Reading a Nanobody Interface on a DUF167 Domain-Containing Protein

The target is a DUF167 domain-containing protein, and the sequence shown may be one domain of it. The structures and rankings below all come from a structure prediction model, and no experiment has tested them.

Target sequence: MKKTIEVFVKTDQPEFRIEQKEGRTIIFLRAKPENDAANRELVNELRKIYKDVKLLRGFNSKRKTLLIDE
Starting nanobody, the first parent sequence, with residues counted straight along the chain: EVQLVESGGGVVQPGGSLRLSCVASRIDFSSKAMAWYRQTPGNQRDWLATISRWGNTLYADSVKGRFTVSRDNAKNTVYLQMNSLRPEDTALYYCRDFLGLYWGQGTLVTVSS

1. In the nanobody's third binding loop (CDR3), L99 skims the target's K3, I5, Y50 and I68. What happens if this greasy side chain becomes an acid, L99D? Result: L99D is predicted to be harmful, by a wide margin, and the parent sequence stays as it is. D99 does form a salt bridge with the target's K3, but it also sits near the like-charged E70. Probably one new charge pair does not repay placing a charge where a greasy side chain had I5 and I68 for neighbors.

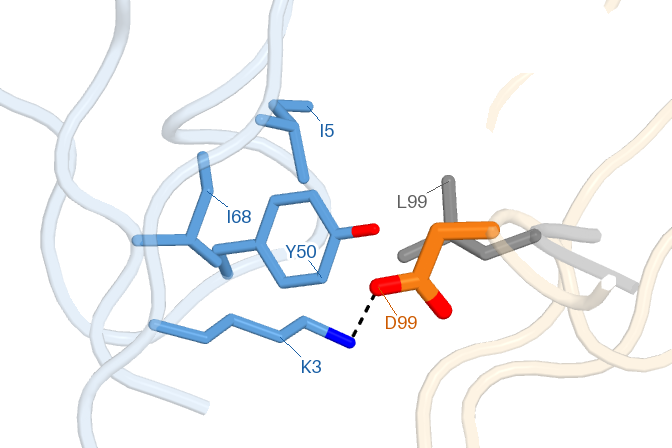
L99D, with the old side chain in gray, the new one in orange and the target's K3, I5, Y50 and I68 in blue. Dashes in these pictures mark polar contacts in a single prediction; the text counts only contacts that most of the models share.

2. Y59, at the end of CDR2, only grazes F16 in a target loop. Does it matter if the ring loses its hydroxyl, Y59F? Result: Y59F scores above the parent sequence, a plain predicted gain, and F59 is carried forward. The new ring grazes F16 just as the old one did, so the contacts do not show where the gain comes from. Phenylalanine is simply the less polar of the two.

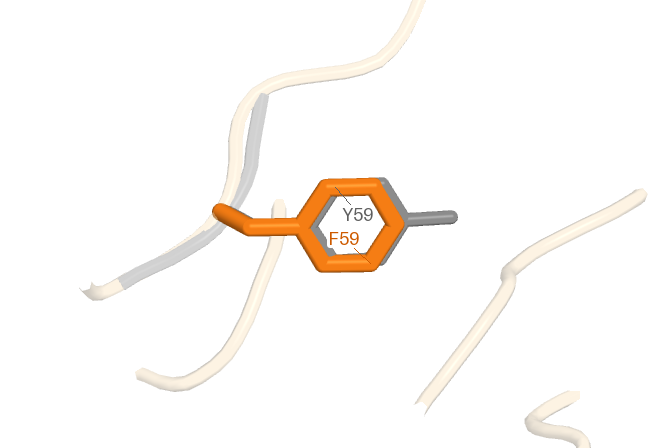
Y59F, the old and new side chains, with no target residue close enough to be drawn.

3. Two replacements in CDR1 are joined by a return to tyrosine in CDR2: S31D + K32N + F59Y. How does the set compare with the parent sequence? Result: it falls far behind in the prediction and is not kept. D31 now rests on the target's M1, where S31 had only brushed E70. Position 32 has no steady target contact before or after, and Y59 loses the light touch on F16. Elsewhere, the binder's W54 lets go of K51 and L58 lets go of F16. The three replacements arrive together, so the loss cannot be pinned on any one of them.

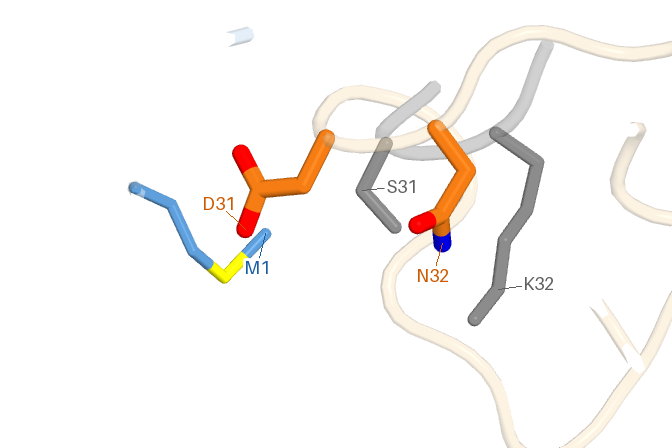
S31D and K32N, the old and new side chains, with the target's M1.

4. Could a larger, aromatic side chain do more at position 99? This round tests D28N + F59Y + L99F. Result: the set is expected to be a much weaker binder, and the parent sequence is unchanged. F99 does settle against the target's Y50, which L99 had merely skimmed. Position 28 has no steady contact either way, and residue 59 still just grazes F16. The visible change is a modest improvement in contact, so the contacts do not explain the large loss, and L99F cannot be judged from this set.

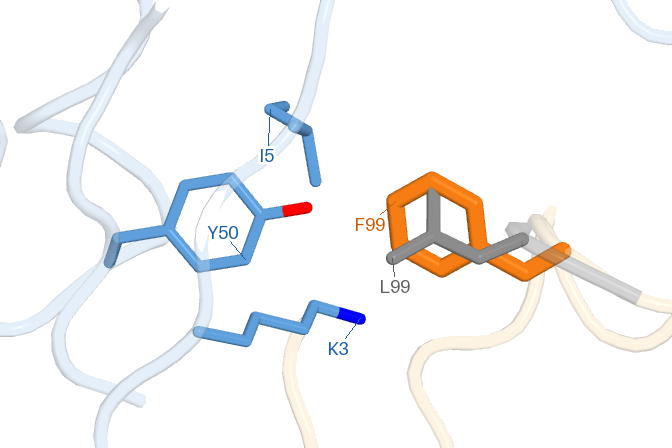
L99F, the old and new side chains, with the target's K3, I5 and Y50.

5. G100 sits in CDR3 beside position 99 and has no steady contact with the target. Is it free to take a side chain, as in G100T? Result: no, there is a large predicted loss, and G100 stays. T100 does not reach the target either. The differences lie elsewhere: W54 loses K51 and D61 loses a backbone-to-backbone hydrogen bond with F16, while A33 gains a contact with Y50. One possible reading is that a side chain here disturbs the loop, since glycine is the most flexible residue.

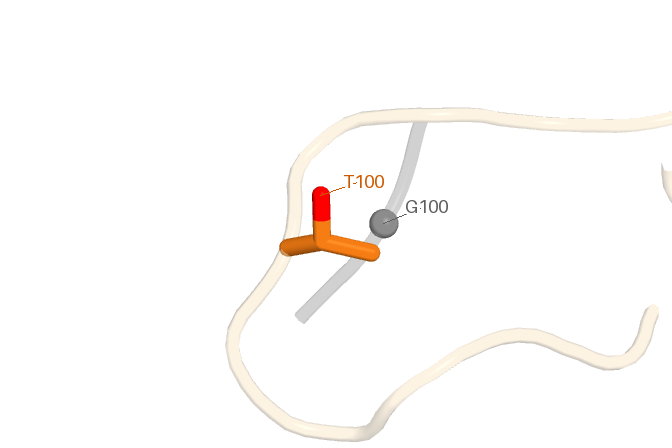
G100T, the old and new residues, with no target residue close enough to be drawn.

6. What if the greasy contact in CDR2 is reshaped while CDR3 gains both a ring and an acid: L58I + L99F + L101D? Result: the set comes out ahead in the prediction, a plain gain, and all three replacements join the parent sequence. I58 keeps K48 and I49 on the target's helix but gives up F16 and E45. F99 now covers I5, T25, L46 and Y50, far more than L99 touched. D101 has no steady target contact here. Nearby, the binder's K32 forms a salt bridge with E70. The broader greasy contact at position 99 may contribute, but the set does not isolate it.

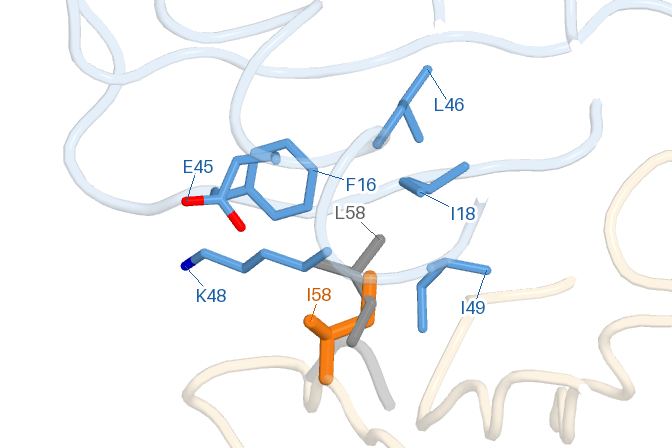
L58I, the old and new side chains, with the target's F16, I18, E45, L46, K48 and I49.

7. How does the new parent sequence take more polar side chains in CDR1 and CDR3: D28T + S31D + F99D + D101S? Result: badly, with a large predicted loss, and nothing is kept. D99 gains a salt bridge with K3 but drops F99's contacts with I5, T25, L46 and Y50. The salt bridges from K32 to E70 and from D97 to K3 also disappear. Residues 28 and 101 have no steady contact before or after, and D31 brushes E70 as S31 did. Losing the greasy contact at position 99 is a likely part of the cost, though four replacements moved at once.

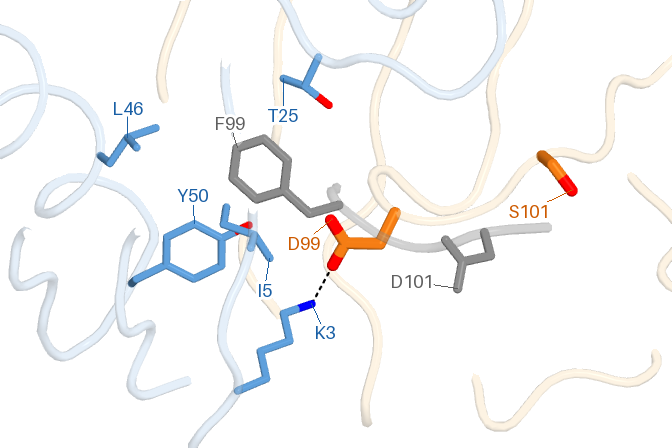
F99D and D101S, the old and new side chains, with the target's K3, I5, T25, L46 and Y50.

8. Position 100 now lies between F99 and D101. Does G100T fare differently in these surroundings? Result: G100T again scores far below the parent sequence, so the glycine stays. T100 still makes no steady target contact. F98 loses its contact with L46, while Q44, in the framework, gains a hydrogen bond to E19. These shifts are too small to account for the size of the loss.

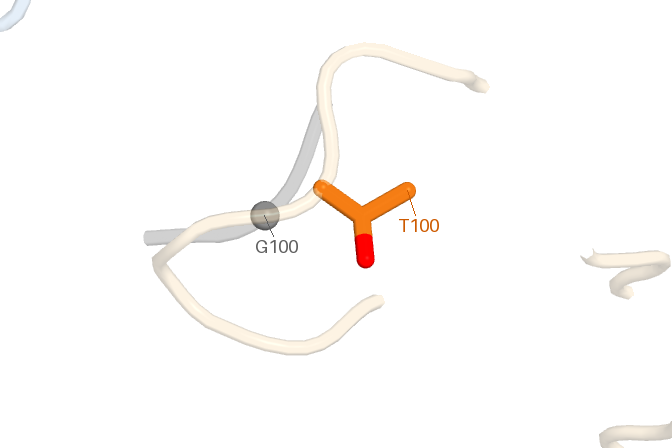
G100T, the old and new residues, with no target residue close enough to be drawn.

9. Can bulk in CDR2 make up for a smaller side chain in CDR3, as in T50W + I58M + F99L? Result: the set is predicted to be harmful, strongly so, and is dropped. W50 reaches F16, I18 and L46 as well as the I49 that T50 already touched. M58, however, trades K48 and I49 for F16. L99 touches K3, I5, Y50, I68 and E70 but leaves T25 and L46, and D97 loses its salt bridge with K3. More contact at position 50 does not rescue the set, and no single replacement can be blamed.

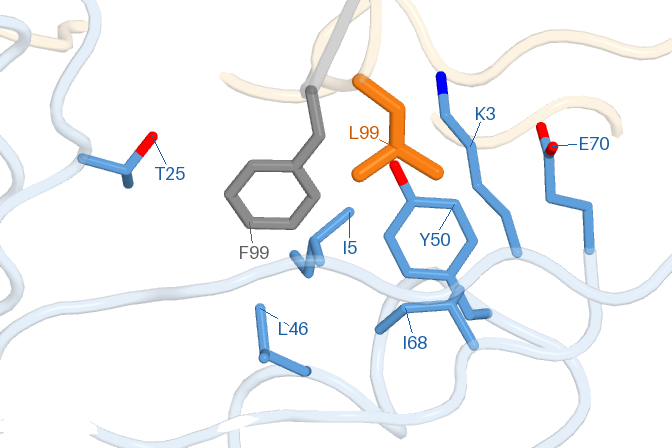
F99L, the old and new side chains, with the target's K3, I5, T25, L46, Y50, I68 and E70.

10. S31 brushes the target's E70 from CDR1. What does a greasy side chain do there, S31L? Result: S31L is predicted to be harmless, level with the parent sequence, and it is not carried forward. L31 brushes E70 much as S31 did, which fits the lack of change.

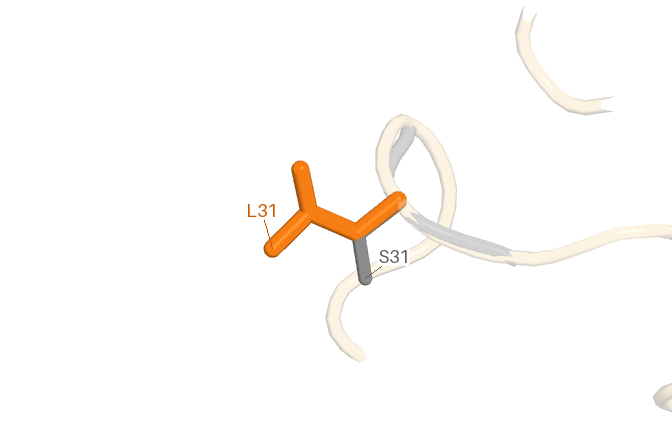
S31L, the old and new side chains, with no target residue close enough to be drawn.

11. What happens when replacements at positions 31 and 100 come with two others: D28I + S31L + R96N + G100T? Result: the set is expected to be a stronger binder, a plain gain, and all four replacements enter the parent sequence. L31 now rests on M1, F99 adds I27, and the backbone of F98 hydrogen bonds to K3. There is a price: N96 lacks the hydrogen bond R96 made to Q20. I28 and T100 have no steady target contact. S31L alone changed nothing and G100T alone hurt, so the gain seems to depend on the combination, and the contacts do not show which partner matters.

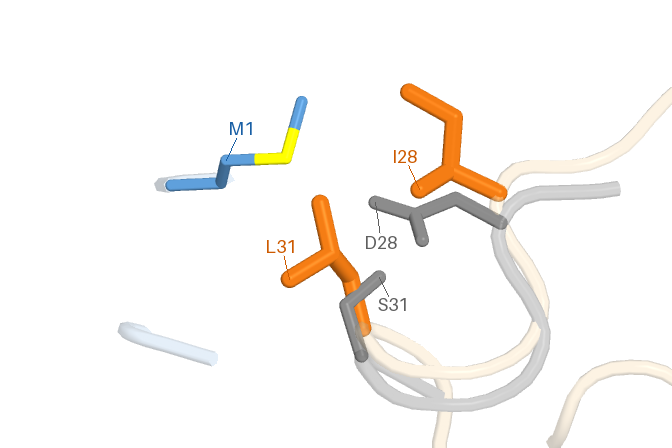
S31L and D28I, the old and new side chains, with the target's M1.

12. How much change do the first two binding loops accept? The set is A33R + I51V + N56D + I58Y. Result: it comes out far behind in the prediction, and the parent sequence stands. The model no longer places the nanobody with any confidence, so there are no new contacts to read. In the parent sequence, A33 sits against Y50 and I58 against K48 and I49, while I51 and N56 only graze the helix. Large side chains at 33 and 58 may not fit, but the set cannot confirm it.

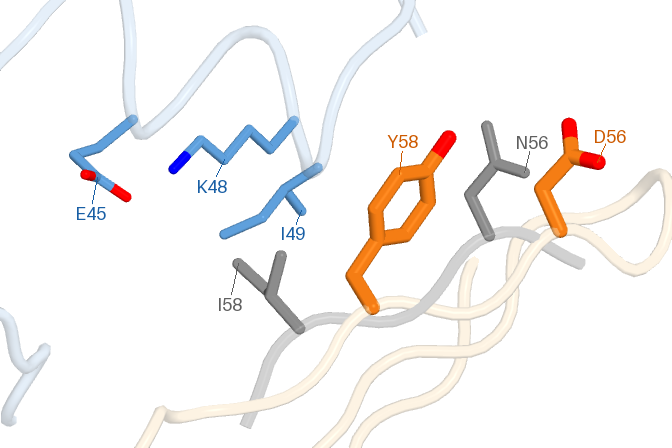
I58Y and N56D, the old and new side chains, with the target's E45, K48 and I49.

13. In the current parent sequence, D97 pairs with K3, F98 covers I18 and Y50, and D101 hydrogen bonds to Q20. What if all three change, D97G + F98L + D101S? Result: a large predicted loss, and none is kept. G97 has no charge to offer K3, and S101 makes no steady contact. L98 still covers I18 and Y50, but its backbone hydrogen bond to K3 is gone. The lost polar links are a plausible cause, shared among the three.

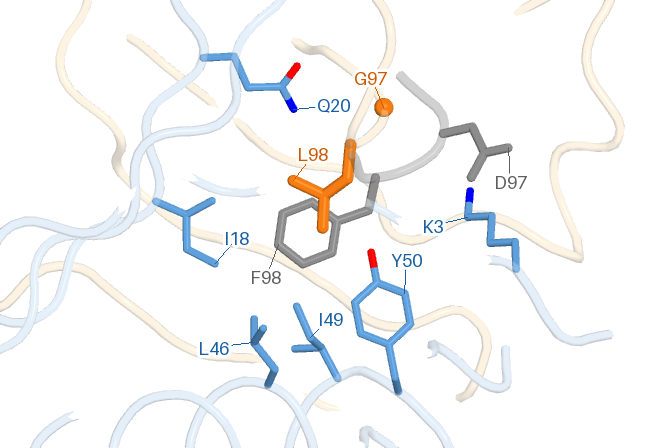
F98L and D97G, the old and new side chains, with the target's K3, I18, Q20, L46, I49 and Y50.

14. Suppose D97 stays and the changes are T57Y + F98L + D101G. Result: the set scores far below the parent sequence and is set aside. Y57 merely skims K48 and I49. L98 loosens to light touches on I18, Q20, I49 and Y50, and G101 cannot replace the side chain that bonded to Q20. The weaker hold by CDR3 probably matters, though its two replacements are not separated.

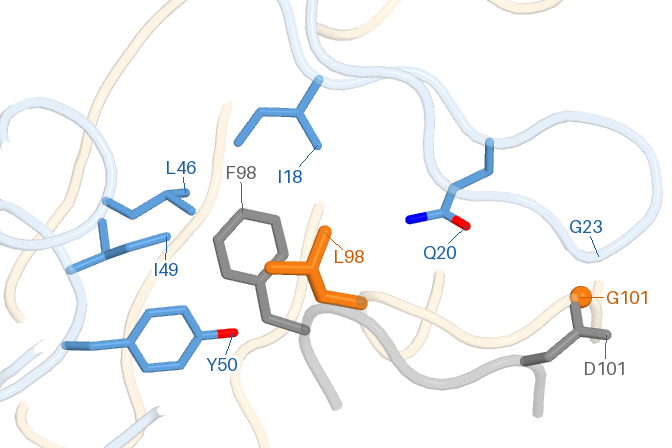
F98L and D101G, the old and new side chains, with the target's I18, Q20, G23, L46, I49 and Y50.

15. Do the two rings of CDR3 need to be rings? This round tries R53Y + F98M + F99I + D101A. Result: the set is predicted to be harmful, by a wide margin, and the parent sequence holds. M98 moves to I49, leaving I18 and Y50. I99 keeps I5 but loses T25, I27, L46 and Y50. A101 drops the bond to Q20, and Y53 only grazes K51 and E70. Smaller, non-aromatic side chains likely cover less of this greasy patch, but the loss belongs to the whole set.

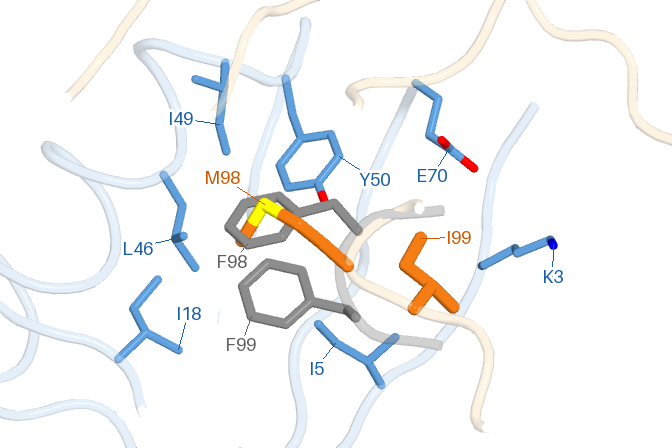
F99I and F98M, the old and new side chains, with the target's K3, I5, I18, L46, I49, Y50 and E70.

16. K32 holds E70 through a salt bridge. What if that charge becomes a ring while two other positions turn greasy, K32F + N56M + F98I? Result: the set is expected to be a much weaker binder, and it is rejected. The predicted placement is too uncertain to give new contacts. F32 cannot form the salt bridge to E70, which may be part of the cost, but the three effects are not separated.

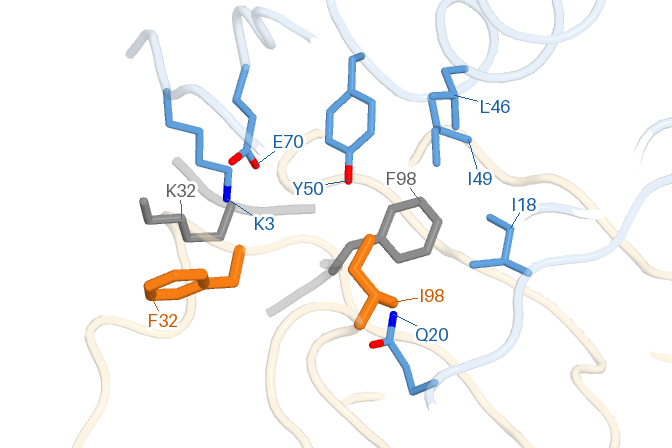
F98I and K32F, the old and new side chains, with the target's K3, I18, Q20, L46, I49, Y50 and E70.

17. Would keeping the charge at position 32 but adding another at 99 work better, as in L31H + K32R + T57M + F99K? Result: no, this is another large predicted loss, and nothing changes in the parent sequence. Again the nanobody has no trustworthy placement. F99 had covered I5, T25, I27, L46 and Y50, so a charged lysine is probably a poor match there, although its three companions also changed.

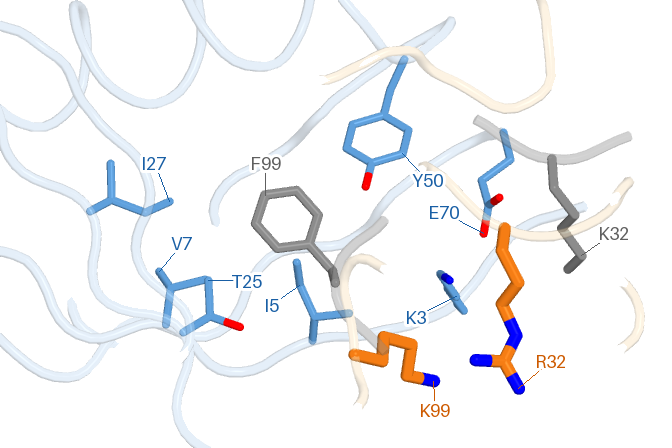
F99K and K32R, the old and new side chains, with the target's K3, I5, V7, T25, I27, Y50 and E70.

18. I58 and threonine have similar shapes but differ in polarity. Is shape enough, as tested by I58T alone? Result: it is not, since I58T comes out far behind in the prediction and the parent sequence is kept. Confidence in the placement is lost, so no new contacts can be read. I58 rests on K48 and I49, and the likely reason for the loss is that this spot needs a fully greasy side chain.

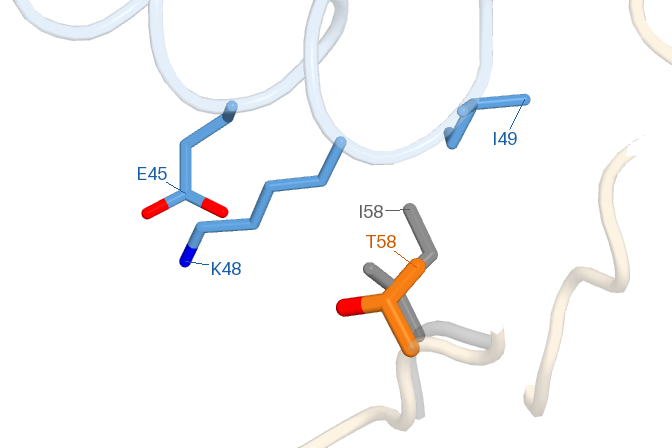
I58T, the old and new side chains, with the target's E45, K48 and I49.

The best design overall is the parent sequence set in round 11, predicted to rank far above the start. It carries D28I, S31L, L58I, Y59F, R96N, L99F, G100T and L101D: EVQLVESGGGVVQPGGSLRLSCVASRIIFSLKAMAWYRQTPGNQRDWLATISRWGNTIFADSVKGRFTVSRDNAKNTVYLQMNSLRPEDTALYYCNDFFTDYWGQGTLVTVSS

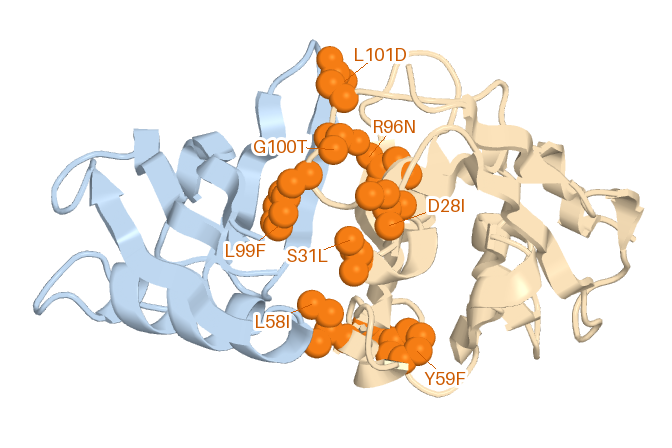
The whole final complex, with the target in pale blue, the binder in pale orange and the side chains that differ from the start as orange spheres.

What this target wants from a binder

The predictions favor a greasy center framed by a few charges. At position 99, a large aromatic side chain suits the patch formed by I5, T25, I27, L46 and Y50. Aspartate fails there on its own, and lysine, leucine and isoleucine appear only in losing sets. F98 is also best left alone, since leucine, methionine and isoleucine all came with losses, though never tested singly. Position 58 favors isoleucine against K48 and I49. Threonine alone is costly, and methionine and tyrosine fared badly in company.

Around this center, the predictions favor a positive charge at 32 facing E70, a negative one at 97 facing K3, and an aspartate at 101 for Q20. Sets that removed them lost, but none was tested alone.

Some positions depend on their surroundings. Threonine at 100 hurts alone, yet belongs to the best design. Leucine at 31 is neutral alone. Phenylalanine at 59 helps alone, for reasons the contacts do not show. Above all, avoid putting charge or polarity into the greasy center, even when it offers a new salt bridge.